Q: The target is the quinol monooxygenase YgiN from Nocardioidaceae, with this sequence: MINVTAAITVKPGQGPALEAAFAAARPDTLQEPGCLRYDLQRVRRSDDRYLVLETWASPAALKEHGSTERFADFGKALSEIVAGAPDVTVYEPVGEQVALG

The starting nanobody, numbered sequentially along its chain, is: QVQLVETGGGLVQAGGSLRLSCATSGFTLGFFNMGWYRQAPGKERELVASISYAGLIDYADSVKGRFTISRDNAKNTISLEMNSLKPDDTAVYYCNIVSLSARYKENWGQGTQVTVSS

Predicted complex (target, then binder):
């Protein structure tokens, strides 16, 4: 099980566009094998800074996710609205983890 | 429009090293899986190294331990450091998006020639 964060800053006024694009991609992404979490967060009191919280069952599942046409379509759409490259971090668990669900 | 420009190839003796660079434009590099492919004369183009949007890396068995792929999303650049080169590594090298969808891979660059002499 691995967690991923993707920090995204959008161009001025593009927050609603990011939110809509994410909402459109999320249902089918959650159906991908090994997707355990795929959630969008907005930084409190920000109009343009977001964080995607992802959990994948394995590195292989995450790699397969990035290979899908849906992910490529999402990346193409976001290319028009982001202010810069996303900051993506992959995490390994350290010690015991809380069992969720 | 997607553009991919490969540089850094050349003629090198066996055991030598080269560093290839791929300049990308027309898309936000950080959202895409990227890879280096090569095509030797009379062979099909093959993926030799890939790096996911999340930084996960894979290599073909023939290059493991000798090649290192990296990305710099802020500079829109993908690199391939090639060490301990062999004559069998002689090929034209290309970078491209790695995707299950062929439509994202339609925009091949000119490639860069790597020639390894014995």
């Amino acid at each position: 099980m691995i967690n991923v964060t993707a920090a995204i800053t959008v161009k001025p006024g593009q927050g609603p566009a990011l939110e809509a694009a994410f909402a459109a991609a999320r249902p089918d992404t959650l159906q991908e094998p090994g997707c355990l979490r795929y959630d969008l967060q907005r930084v409190r009191r920000s109009d343009d800074r977001y964080l995607v919280l992802e959990t994948w069952a394995s590195p292989a599942a995450l790699k397969e996710h990035g290979s899908t046409e849906r992910f490529a379509d999402f990346g193409k759409a976001l290319s028009e609205i982001v202010a810069g490259a996303p900051d993506v971090t992959v995490y390994e668990p350290v010690g015991e983890q809380v069992a969720l669900g | 429009q997607v553009q991919l420009v490969e540089t850094g190839g050349g003629l090198v003796q066996a055991g030598g090293s080269l560093r290839l660079s791929c300049a990308t434009s027309g898309f936000t590099l950080g959202f895409f899986n990227m890879g280096w492919y090569r095509q030797a004369p009379g062979k099909e183009r093959e993926l030799v190294a890939s790096i996911s949007y999340a930084g996960l890396i894979d290599y073909a068995d023939s290059v493991k331990g000798r090649f290192t792929i990296s990305r710099d999303n802020a500079k829109n650049t993908i690199s391939l450091e090639m060490n301990s080169l062999k004559p069998d590594d002689t090929a034209v090298y290309y970078c491209n998006i790695v995707s299950l969808s062929a439509r994202y891979k339609e925009n091949w660059g000119q490639g860069t020639q790597v020639t390894v002499s014995s």

A: Every structure and outcome here is a computed prediction, and nothing has been measured in a lab.

Q: What does Leu56Val do in the binder's CDR2?

A: It ranks lower than the starting design. Leu56 rests against the target's helical Pro59 and Leu62, whereas the shorter valine only grazes Leu62. It probably lacks the reach for this nonpolar patch, and leucine stays.

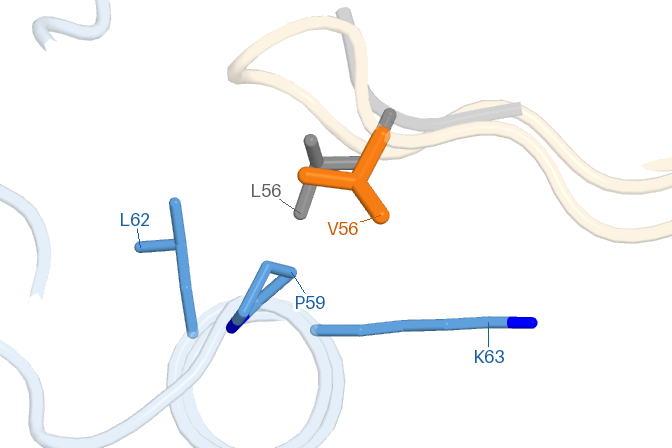
Leu56Val beside target Pro59, Leu62 and Lys63, with the old side chain gray, the new one orange and target residues blue. Dashes in these pictures mark polar contacts in a single prediction; the text goes by what most predictions agree on, which may be fewer bonds.

Q: And Ala54Tyr, in the same loop?

A: Predicted binding is stronger, and this variant becomes the incumbent. Alanine touches only the target's Leu62, while tyrosine also reaches the strand residues Val88 and Val90. Covering these hydrophobic side chains with a ring plausibly explains the gain. Elsewhere, binder Phe32 picks up target Lys76 and framework Asn73 meets target Ala85, though binder Asn33 and Tyr53 give up some packing.

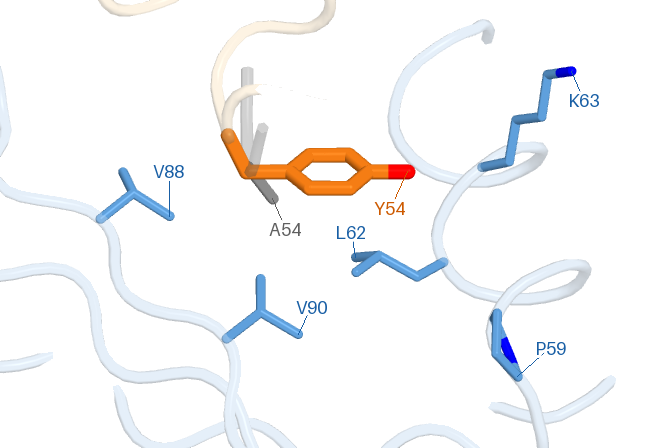
Ala54Tyr with target Leu62, Val88 and Val90.

Q: How does Tyr104Arg fare in CDR3?

A: It ranks far worse and is dropped. Tyr104 lies against the target's Ala72, Asp73 and Lys76 and hydrogen-bonds to Asp73. Arginine forms a salt bridge with Asp73, but loses that packing and brings positive charge close to Lys76. The binder's Arg103 also loses its own bridge to Asp73, so the new ion pair seems merely to replace an existing one.

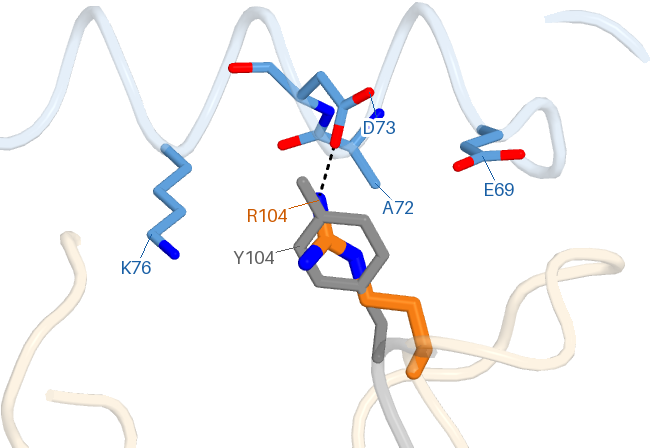
Tyr104Arg with target Ala72, Asp73 and Lys76.

Q: What about Ser101Leu/Tyr104Leu, both in CDR3?

A: The pair is predicted to be damaging and is not kept. Leu101 touches target Glu69, as serine does. Leu104 retains only target Ala72, losing Lys76 and the hydrogen bonds to Asp73. The salt bridge from binder Asp58 to target Lys63 also disappears, along with some packing by binder Phe32 and Leu56. The losses at 104 are a plausible cause, but the two mutations cannot be separated here.

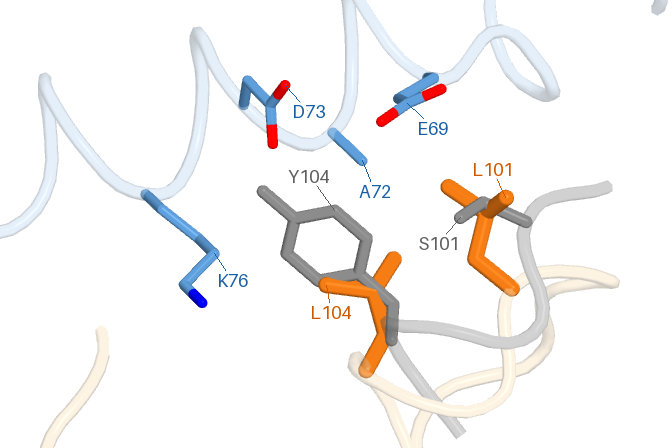
Ser101Leu/Tyr104Leu with target Glu69, Ala72, Asp73 and Lys76.

Q: What happens with Ser101Gly?

A: It is predicted to be tolerated, with no clear gain, so the incumbent stands. Glycine gives up most of the contact with target Glu69, while binder Ser99 gains a hydrogen bond to the backbone of target Ser67. Either these changes offset each other or the serine at 101 contributes little.

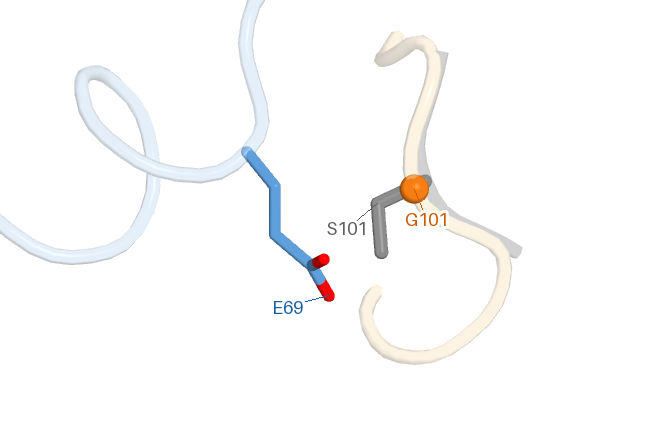
Ser101Gly beside target Glu69.

Q: And Asn33Gln, in CDR1?

A: Predicted binding is much weaker, so asparagine stays. Asn33 hydrogen-bonds to the backbone of target Gly66, whereas glutamine only brushes Lys63, Gly66 and Ser67. The amide group is the same, but an extra methylene probably puts it out of position for that bond.

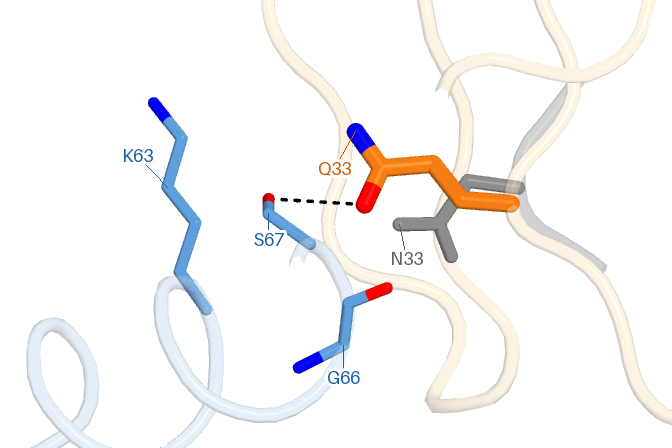
Asn33Gln with target Lys63, Gly66 and Ser67.

Q: What does Leu100His do in CDR3?

A: It is predicted to be advantageous and joins Tyr54 in a new incumbent. Histidine keeps leucine's packing and backbone-to-backbone hydrogen bond with target Ser67, and adds a hydrogen bond to Glu64. Binder Ser99 and Ser101 also gain hydrogen bonds, to the target's Ser67 backbone and Glu69 respectively. A polar ring appears to suit this acidic stretch of helix better than a hydrocarbon does.

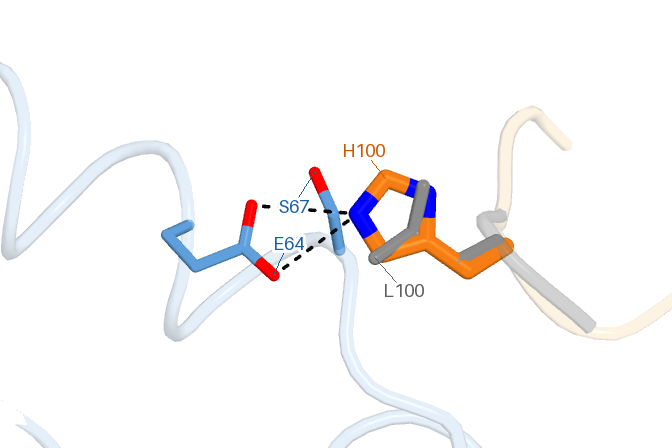
Leu100His with target Glu64 and Ser67.

Q: How about Phe31Ile/Tyr53Gly, across CDR1 and CDR2?

A: This variant ranks far lower and is set aside. Ile31 keeps the target's Gly75, Leu78 and Pro86 but loses Val82. Tyr53 lies on target Phe71 and Val88, and glycine leaves only a faint contact with Val88. Binder Tyr54 gains contacts with target Val4 and Glu54, evidently without making up the loss. Removing the ring at 53 looks the more drastic change, though this pair alone cannot assign the cause.

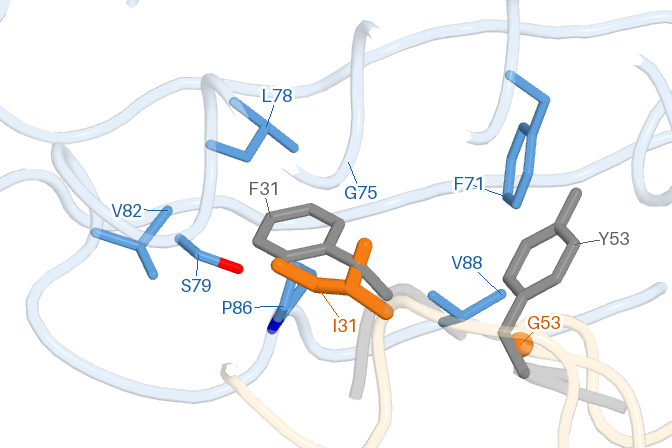
Phe31Ile/Tyr53Gly with target Phe71, Gly75, Leu78, Val82, Pro86 and Val88.

Q: What does Asn33Gln do now that His100 is present?

A: It again ranks far worse, and Asn33 remains. This time glutamine sits against target Gly66 and hydrogen-bonds to Ser67, but the bond to the Gly66 backbone is still missing, and binder Ser101 loses its bond to target Glu69. Both results suggest that the exact placement of the amide matters, and that a different hydrogen bond is no substitute.

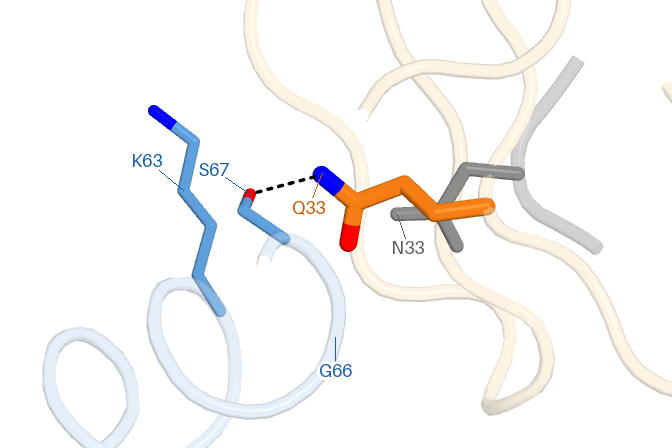
Asn33Gln in the His100 design, with target Lys63, Gly66 and Ser67.

Q: What about Phe31Ala?

A: It ranks about level with the incumbent, which is retained. Phe31 covers the target's Gly75, Leu78, Val82 and Pro86, while alanine makes only glancing contact with Phe71, Gly75 and Pro86. The contacts do not explain why so much packing is dispensable. The result does point toward Tyr53Gly as the main problem in the earlier pair.

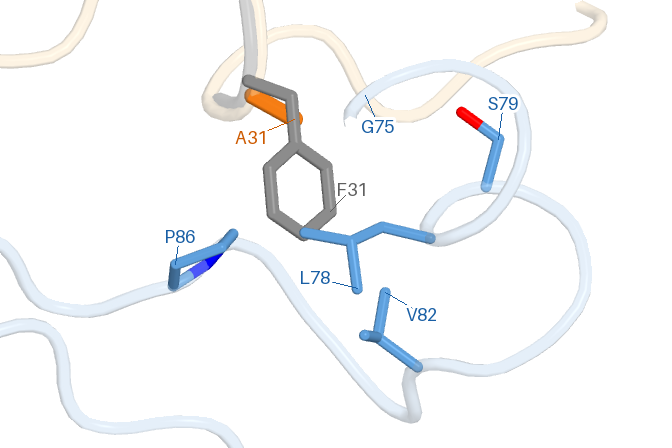
Phe31Ala with target Gly75, Leu78, Val82 and Pro86.

Q: And Tyr53Ser?

A: It is predicted to be strongly damaging, so tyrosine stays. Serine still touches target Phe71 but no longer reaches Val88, and binder Ser99 loses its bond to the target's Ser67 backbone. Binder Tyr54 again picks up target Val4 and Glu54, without rescuing the design. This single mutation shows that position 53 matters, probably because a large ring can span Phe71 and Val88.

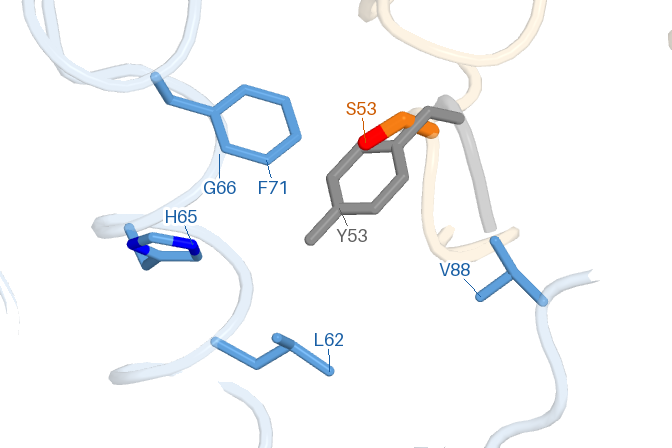
Tyr53Ser with target Leu62, His65, Phe71 and Val88.

Q: How does Phe31Glu fare?

A: Predicted binding is far weaker, and the mutation is discarded. The complex has no reliable predicted arrangement, so glutamate's contacts cannot be described. Phenylalanine faces a largely nonpolar patch around target Leu78, Val82 and Pro86. Since alanine is tolerated, the likely trouble is the cost of burying a charge there, rather than the missing ring.

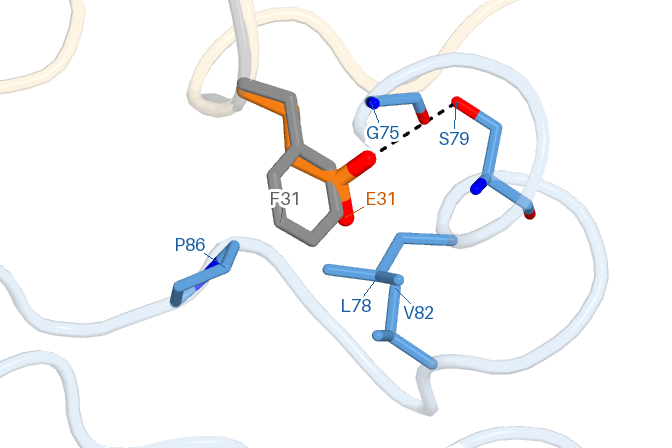
Phe31Glu with target Gly75, Leu78, Val82 and Pro86.

Q: What about Thr28Val/Leu56Gln, in CDR1 and CDR2?

A: The pair ranks higher, and both mutations enter the incumbent. Val28 loses threonine's side-chain hydrogen bond to target Ser79, but keeps the backbone bond and the packing on Ser79 and Val82, and adds Ala85. Leu56, which by now lies against target Lys63, becomes a glutamine that scarcely meets it. Valine may suit the nonpolar loop and glutamine a fairly exposed site, but neither can be credited alone.

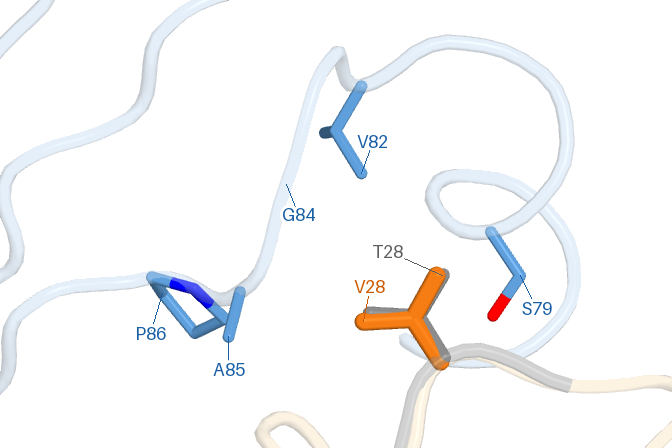
Thr28Val with target Ser79, Val82 and Ala85.

Q: And Tyr54Ser/Ser101Val, in CDR2 and CDR3?

A: It ranks much worse and is not carried forward. Ser54 keeps target Leu62 but gives up Val88 and Val90. Val101 still touches target Glu69 but cannot hydrogen-bond to it through its side chain, and binder Ser99 and His100 lose their bonds to the target's Ser67 backbone. The earlier gain from Ala54Tyr makes the lost ring a likely contributor, although valine may also disturb CDR3.

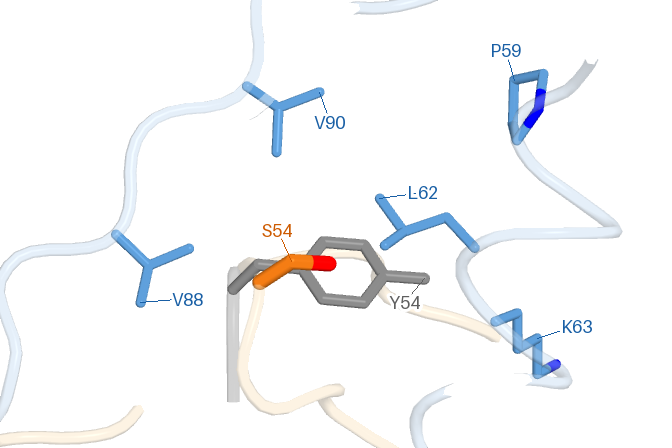
Tyr54Ser with target Leu62, Val88 and Val90.

Q: What does Phe27Ile/Tyr53Arg do, in CDR1 and CDR2?

A: Predicted binding is much weaker, leaving the incumbent in place. Binder position 27 hardly touches target Ser79 with either side chain. Arg53 keeps target Phe71 but loses Val88, and binder Ser99 loses its bond to the target's Ser67 backbone, while binder Gln56 gains contacts with target Pro59 and Lys63. As with serine, the loss of Val88 suggests that position 53 needs its ring, though an effect of Ile27 on loop shape cannot be excluded.

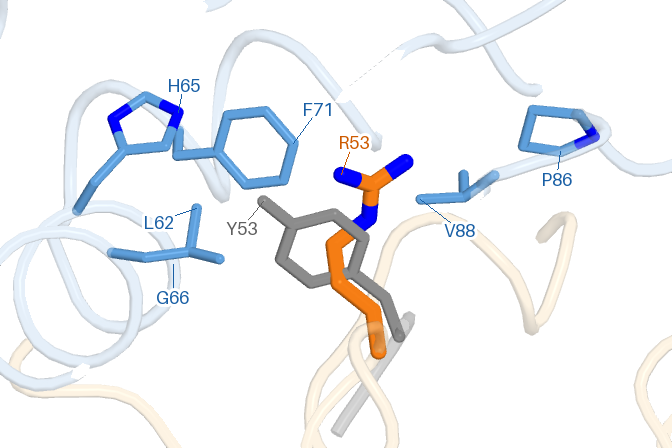
Tyr53Arg with target Leu62, Phe71, Pro86 and Val88.

Q: How about Phe31Leu/Tyr104Met, in CDR1 and CDR3?

A: Together they are predicted to be tolerated, but they do not displace the incumbent. Leu31 keeps the target's Gly75, Leu78 and Pro86 and trades Val82 for Ser79. Met104 loses the hydrogen bond to target Asp73 yet still lies along Ala72, Asp73 and Lys76, which neither arginine nor leucine manages. That suggests broad packing matters more at 104 than the hydroxyl does.

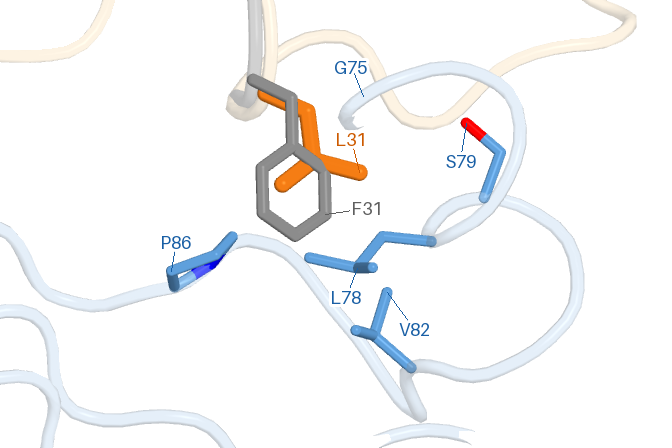
Phe31Leu with target Gly75, Leu78, Ser79 and Pro86.

Q: Which design is best overall?

A: The one carrying Thr28Val/Ala54Tyr/Leu56Gln/Leu100His. It ranks far higher than the start, and its interface is predicted with confidence. Its sequence is: QVQLVETGGGLVQAGGSLRLSCATSGFVLGFFNMGWYRQAPGKERELVASISYYGQIDYADSVKGRFTISRDNAKNTISLEMNSLKPDDTAVYYCNIVSHSARYKENWGQGTQVTVSS

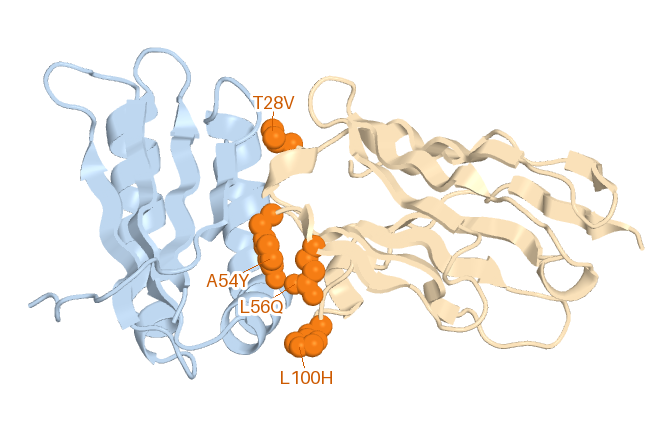
The whole final complex, with the target pale blue, the binder pale orange and the side chains that differ from the start as orange spheres.

Q: What does this target want from a binder?

A: The predictions favor two aromatic rings in CDR2: Tyr53 over the target's Phe71 and Val88, and Tyr54 over its Leu62, Val88 and Val90. Along the target's helical stretch from Lys63 to Asp73, they favor well-placed polar groups. Binder Asn33 bonds to the Gly66 backbone, and His100 to Glu64 and Ser67. Salt bridges from binder Asp58 to target Lys63, and from binder Arg103 to target Glu69 and Asp73, complete this stretch, though neither binder residue is varied here.

Binder position 104 appears to need an uncharged side chain able to cover the target's Ala72, Asp73 and Lys76, such as tyrosine or methionine. Position 31 accepts nonpolar residues of quite different sizes, and 101 tolerates glycine. Val28 and Gln56 are favored as a pair.

The predictions argue against replacing either CDR2 ring with a small side chain, lengthening Asn33 to glutamine, placing glutamate in the nonpolar patch at 31, or putting arginine at 104 beside the target's Lys76.